# Designing a nanobody against a Ferrimonas DUF2947 protein

The target is a DUF2947 domain-containing protein from Ferrimonas.

Target sequence: MNYTDLDAYPFAWVFRRADLAISDEDKAQIRPLARHFAKQVWQREVSDDGAELDRLGNKDWPRRGDVWQDTVRWDDAFDSDEAELPEALSSHLVWNSETIVYICYDPEHILETRYGVFKRCWKAFLFAAEETLVVGRKRKETLWFTDETSVRRGIRP

Starting nanobody, numbered sequentially along its chain: QVQLVETGGGLVQPGGSLRLSCTASGFTFSDYIMNWVRQAPGKGLEWLSSIKQGGVTKLYADSVKGRFTISRDNAKNTLYLQMNSLQPDDTAVYFCAKQDRFGDGDGFDYWGQGTQVTVSS

Folding the sequences together gives this model.
Amino acid sequence: MNYTDLDAYPFAWVFRRADLAISDEDKAQIRPLARHFAKQVWQREVSDDGAELDRLGNKDWPRRGDVWQDTVRWDDAFDSDEAELPEALSSHLVWNSETIVYICYDPEHILETRYGVFKRCWKAFLFAAEETLVVGRKRKETLWFTDETSVRRGIRP
Amino acid sequence: QVQLVETGGGLVQPGGSLRLSCTASGFTFSDYIMNWVRQAPGKGLEWLSSIKQGGVTKLYADSVKGRFTISRDNAKNTLYLQMNSLQPDDTAVYFCAKQDRFGDGDGFDYWGQGTQVTVSS
């Protein structure tokens, strides 16, 4: 099996917090990758050598400076009452609601969903992890949440 | 040895304020998400608030949002909960809880002994 149950995912508790208002319909579209499949997707989408985000090599595309156009803050948007992904980030991605999104935490922990779900529920995807790389399948636009205040906006090769 | 020690509870009138503290030892405090939970008499645990490692990103349960403020001081290994506009329904034992980085279920692997908060006229 390439996917596991969201209830068994290590950070599943975030999706159960009532203040995040995540619908059952949206939760049904969040699929954790099984460990072996997460490693395959990580190698394809992030690092051929399987390196973690804090140990990426110079051949890994996220380490290339020319990928990243700028850095913006996301902490005020997270603290606000607005549930959806802020316009500064959504306008960068330019994805339709059905675009397949990988929310990449490390080589063994990747969530797959659709962009519509990520856009509505982004706070839950970002809360439990220290760093998060967001990629769209067959898309070049990307976001790297590097810490609690900064997100890099980029175009991967 | 992981230790979490809550202080700052007490008796307060409705509308009053209290500030709880939780001093942590036995682990690298700044590496973990921290939580406040409470247990009212005869009730189960209720999650109240979470704060990420850097102290910037926070979550609140609807029942306390706007009245309670979570914060942390990583240099002092201390977690705080500022509680304003307290009501009788806030009467409970309050615990700080360490989030398990890779745990099951709700993911709290350690919590303290708790501190009693009583809101009564």

Every structure and outcome here is a model's prediction, untested at the bench.

## The binding loops around target F127

Q: What does I33F+F102L do to the starting nanobody, our first reference? Binder I33, in CDR1, rests against target W13, F127 and A128, while binder F102, in CDR3, only grazes target P10 and H109.

A: The variant ranks far worse, and the model cannot place it with confidence. A rigid ring may be too bulky for the space that isoleucine fills, although either swap could be responsible.

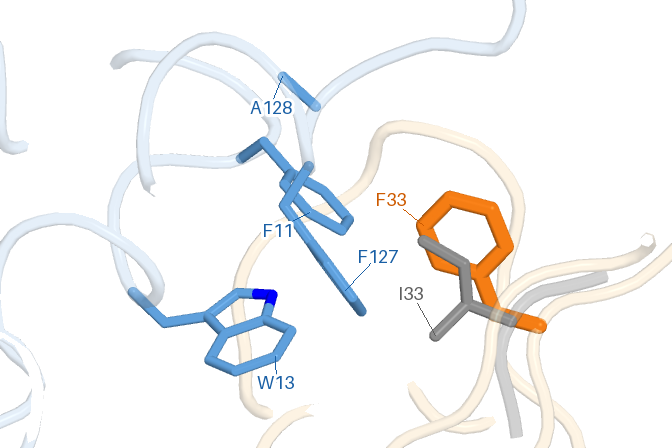
I33F beside target F11, W13, F127 and A128, with the old side chain gray, the new one orange and target residues blue. In every panel, a dashed line is a polar contact in that particular model; the description keeps to bonds found in a majority of the models.

Q: Binder S50, in CDR2, lies against the ring of target F127. How does S50E fare?

A: By the model, it is far less likely to bind, and no reliable pose emerges. Glutamate is longer than serine and charged, so it probably crowds the ring and gives up water in a greasy spot.

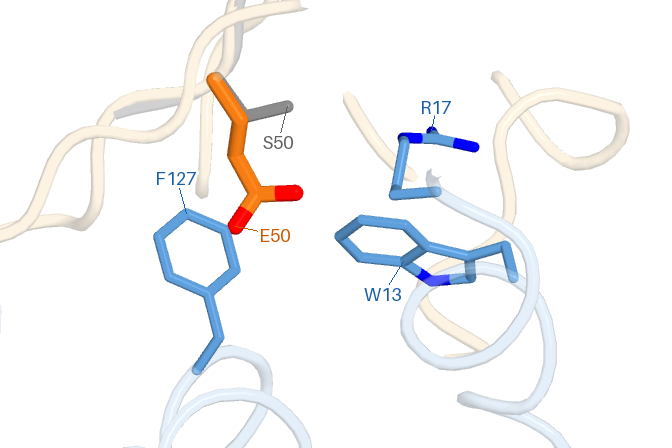
S50E laid onto the reference pose, with target W13, R17 and F127.

Q: What about T57F+L59W, both in CDR2? Binder T57 touches target F78 and F127 and hydrogen-bonds to E148 through both backbone and side chain. Binder L59 meets target L20, F78 and F127.

A: Predicted affinity decreases sharply, with no dependable pose. This patch is hydrophobic, but two large rings may overfill it. Their separate effects are unknown.

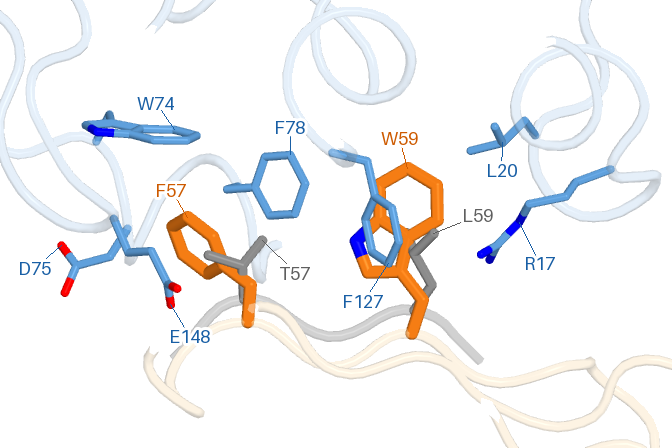
T57F+L59W with target R17, L20, W74, D75, F78, F127 and E148.

Q: Binder D31, in CDR1, only brushes target E130, and binder I51, in CDR2, hardly reaches target F127. What follows from D31P+I51D?

A: It ranks far worse and has no trustworthy placement. Such faint contacts do not explain the drop. The cause may lie within the nanobody, where proline could distort CDR1 or aspartate could put a charge in a normally buried position.

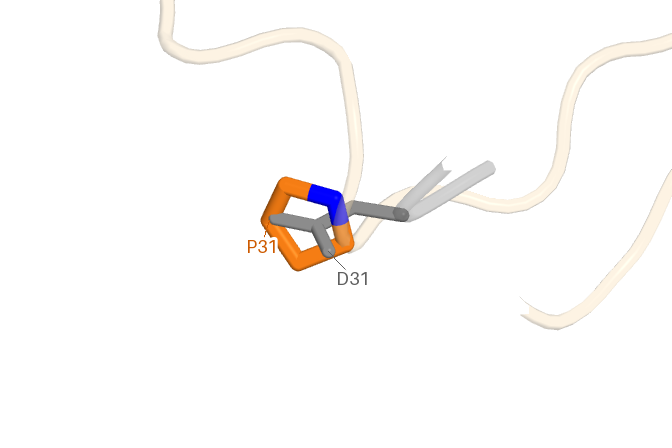
D31P, with no target residue near enough to be drawn.

## CDR2 and the surface around target E148

Q: Binder K52 hydrogen-bonds to the backbone of target L126, F127 and A129, and leans on F127 and E148. What happens with K52L?

A: The model finds binding much less likely and settles on no convincing pose. Leucine offers hydrocarbon for packing but lacks lysine's ammonium group, so the likely cost is the hydrogen bonding to backbone carbonyls.

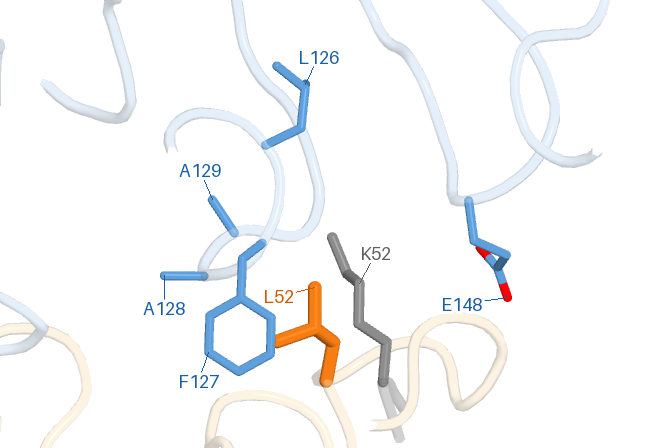
K52L with target L126, F127, A128, A129 and E148.

Q: Binder V56 sits against target D75, E148 and T149, and its backbone hydrogen-bonds to E148. How does V56K do among these acidic neighbours?

A: Predicted affinity decreases. The lysine keeps the backbone bond and the packing with target E148, but loses D75 and T149 and comes close to the positive charge of target R73. Repulsion and poorer packing probably outweigh any attraction to the acids.

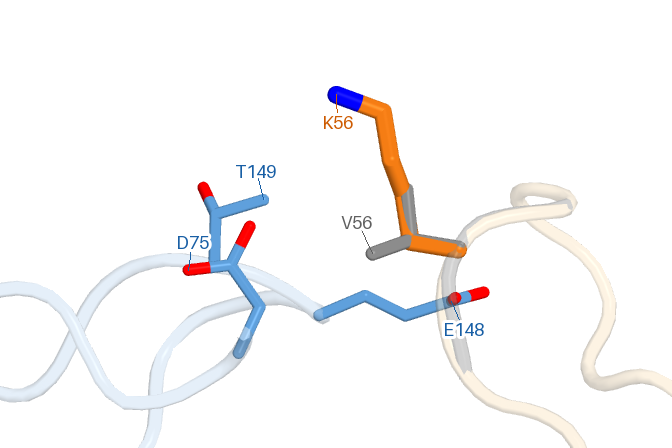
V56K with target D75, E148 and T149.

Q: And V56I, which adds one carbon to that same valine beside target D75, E148 and T149?

A: The ranking is about the same, so the starting design remains the reference. Isoleucine reproduces valine's contacts, which suggests that either branched side chain suits the site.

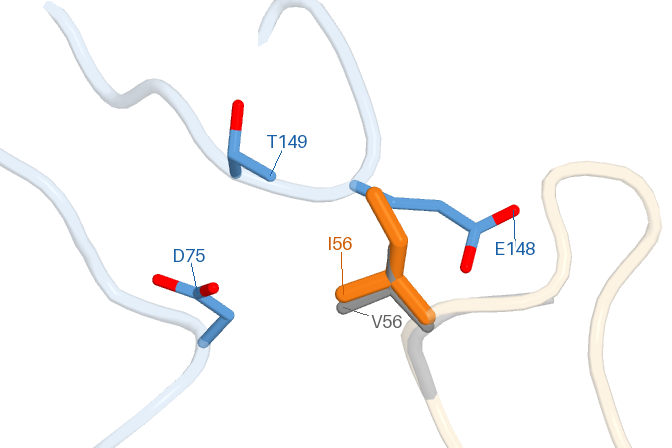
V56I with target D75, E148 and T149.

## Target R17 to L20 and L126 to A129

Q: Binder L59 contacts target L20, F78 and F127. What comes of L59I, which only moves the branch in the side chain?

A: This variant ranks better and becomes the reference. I59 keeps those contacts and also reaches target R17 and D19. Elsewhere, binder K65 gains a salt bridge to target D19 and binder D106 gains one to target R17, while binder W47 loses its contact with D19. The new shape seems to let the nanobody settle closer to this charged loop.

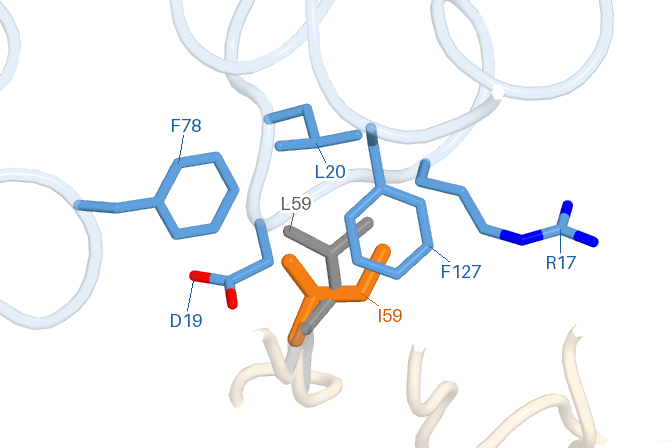
L59I with target R17, D19, L20, F78 and F127.

Q: What does K52F do, putting a ring where the binder's lysine bonds to the target backbone and lies along F127 and E148?

A: Predicted affinity falls steeply, and the pose is uncertain. Phenylalanine cannot donate side-chain hydrogen bonds, and any stacking with target F127 apparently fails to compensate.

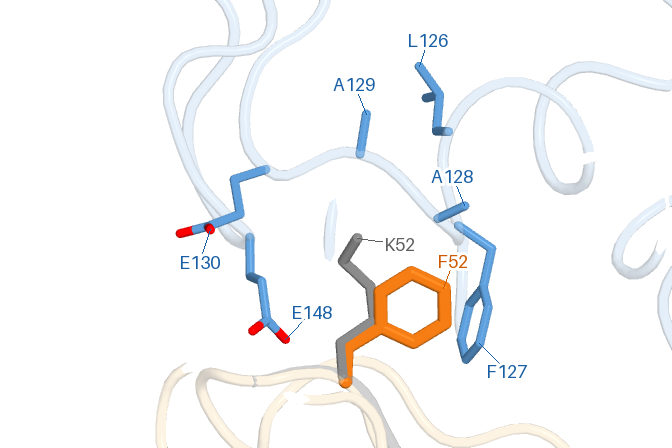
K52F laid onto the reference pose, with target L126, F127, A128, A129, E130 and E148.

Q: Tyrosine carries a hydroxyl. How does K52Y fare in place of the lysine that bonds to the backbone of target L126, F127 and A129?

A: It too ranks far worse, without a reliable pose. A neutral hydroxyl on a rigid ring probably cannot stand in for a flexible, charged tip that serves several carbonyls at once.

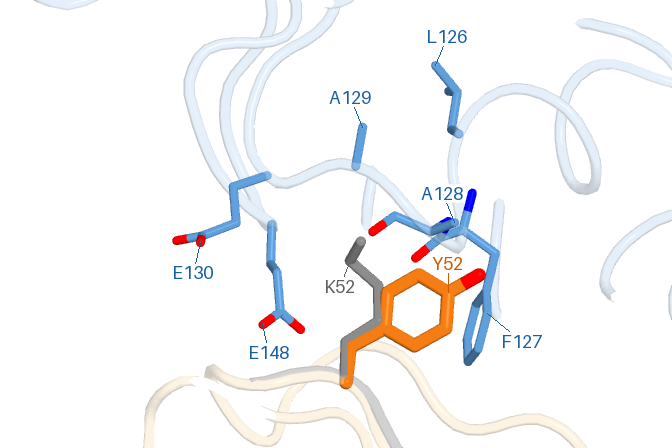
K52Y laid onto the reference pose, with target L126, F127, A128, A129, E130 and E148.

Q: Binder I59 touches target R17, D19, L20, F78 and F127. Binder D106, in CDR3, holds target R17 by a salt bridge and a backbone hydrogen bond. What is the effect of I59L+D106G?

A: The variant is less likely to bind, by the model, so the reference keeps I59 and D106. L59 lets go of target R17 and D19, G106 merely skims target P10 and W13, and binder K65 loses its bridge to D19. Leucine has already ranked below isoleucine here, so the reversal may explain the decline, and the share due to D106G is unclear.

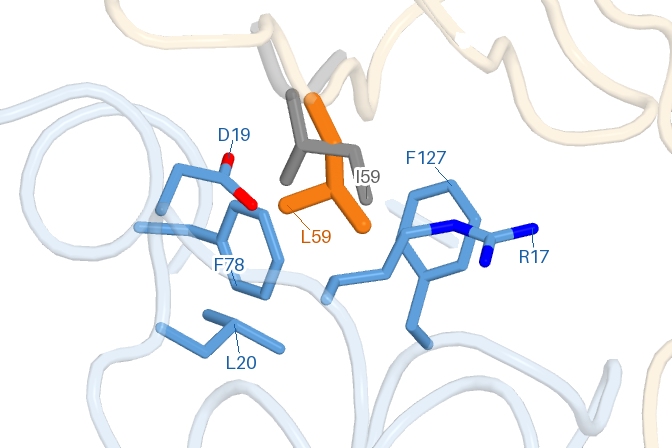
I59L with target R17, D19, L20, F78 and F127.

## The turns of CDR2 and CDR3

Q: Binder G54 meets target E148 only through a backbone hydrogen bond. Binder V56 makes a similar bond and rests on target D75, E148 and T149. Where does G54A+V56I land?

A: Predicted affinity increases, and both swaps enter the reference. A54 keeps its bond and now packs against target E148, while I56 repeats valine's contacts. Since V56I alone made little difference in the starting design, alanine's methyl group is the likelier source of the gain, perhaps also by steadying the turn.

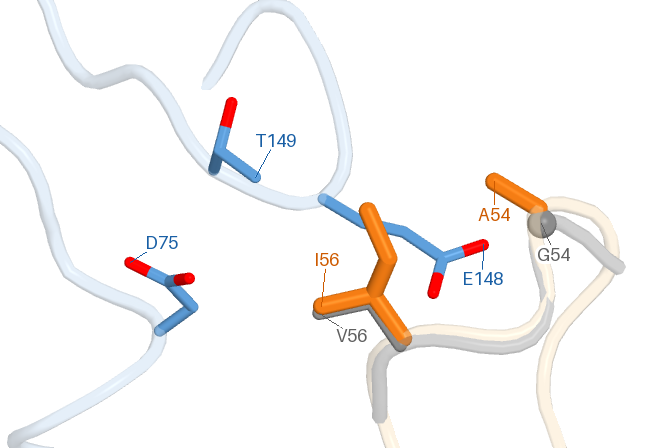
G54A+V56I with target D75, E148 and T149.

Q: Binder G103, in CDR3, makes only glancing contact with target P10. What does G103H change?

A: The ranking hardly moves, and the reference keeps glycine. Histidine finds no lasting partner on the target. Binder F102 loses its packing against target P10, and binder G105 and D106 lose their backbone hydrogen bonds to target R16 and R17, respectively. These particular contacts may therefore contribute little.

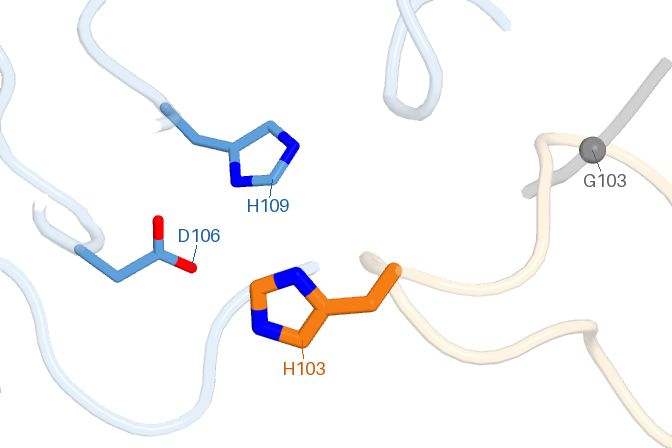
G103H, with the reference binder laid onto the new pose, beside the target's D106 and H109.

Q: Binder T57 lies against target F78 and F127, with both its hydroxyl and its backbone bonded to target E148. How does T57L compare?

A: By the model it is more likely to bind, and it becomes the reference. L57 nestles among target W74, D75, F78 and E148 and keeps the backbone bond. The hydroxyl bond and the F127 contact disappear, as does the bond from binder K52 to target L126. Hydrophobic packing toward W74 and F78 plausibly more than repays those losses.

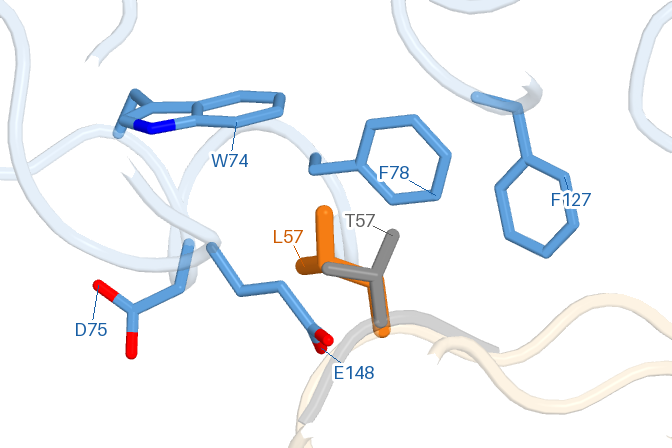
T57L with target W74, D75, F78, F127 and E148.

Q: Binder K52 now bonds to the backbone of target F127 and A129 and touches F127 and E148. Binder A54 both hydrogen-bonds to and rests on target E148. What results from K52T+A54N?

A: It ranks far worse, and the model cannot position it reliably. Threonine is probably too short to reach the carbonyls, consistent with the other swaps that remove this lysine's tip. Asparagine could also crowd target E148, and the pair leaves the blame unresolved.

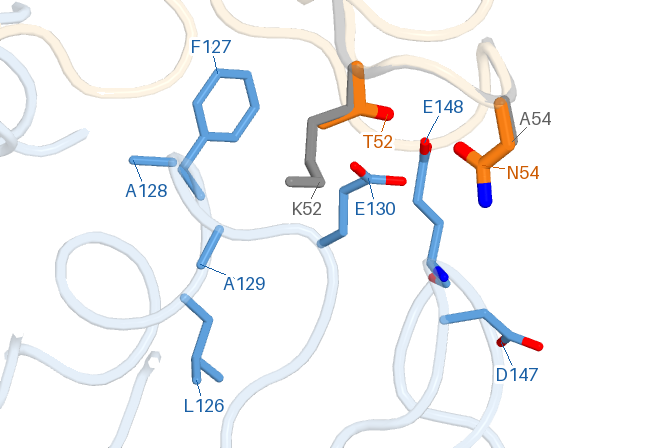
K52T+A54N laid onto the reference pose, with target L126, F127, A128, A129, E130, D147 and E148.

## The whole interface

The best design carries G54A+V56I+T57L+L59I, all in CDR2. It ranks far better than the start, and its interface is predicted with confidence.

Final sequence: QVQLVETGGGLVQPGGSLRLSCTASGFTFSDYIMNWVRQAPGKGLEWLSSIKQAGILKIYADSVKGRFTISRDNAKNTLYLQMNSLQPDDTAVYFCAKQDRFGDGDGFDYWGQGTQVTVSS

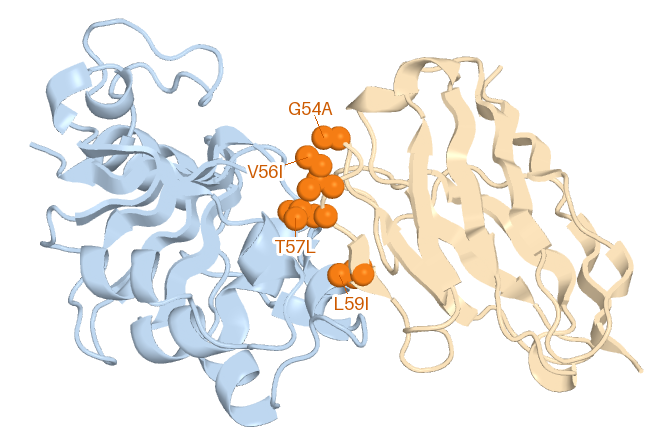
The final complex, with the target pale blue, the binder pale orange and side chains that differ from the start as orange spheres.

The predictions favor a binder whose CDR2 covers target F78 and F127 while its backbone hydrogen-bonds to target E148. They favor lysine at binder position 52, apparently to reach the target backbone at F127 and A129. Around it they prefer modest aliphatic side chains: alanine at 54, valine or isoleucine at 56, leucine at 57 and isoleucine at 59.

In the modelled complex, binder I33 and S50 also sit against target F127, while binder K65 pairs with target D19 and binder D106 with target R16 and R17. The individual worth of those salt bridges remains unknown.

The predictions weigh against replacing binder K52, putting glutamate at 50, or putting lysine at 56 near target R73. Large rings at binder positions 33, 57 and 59, proline at 31 and aspartate at 51 are also suspect, though each appears only in a paired swap.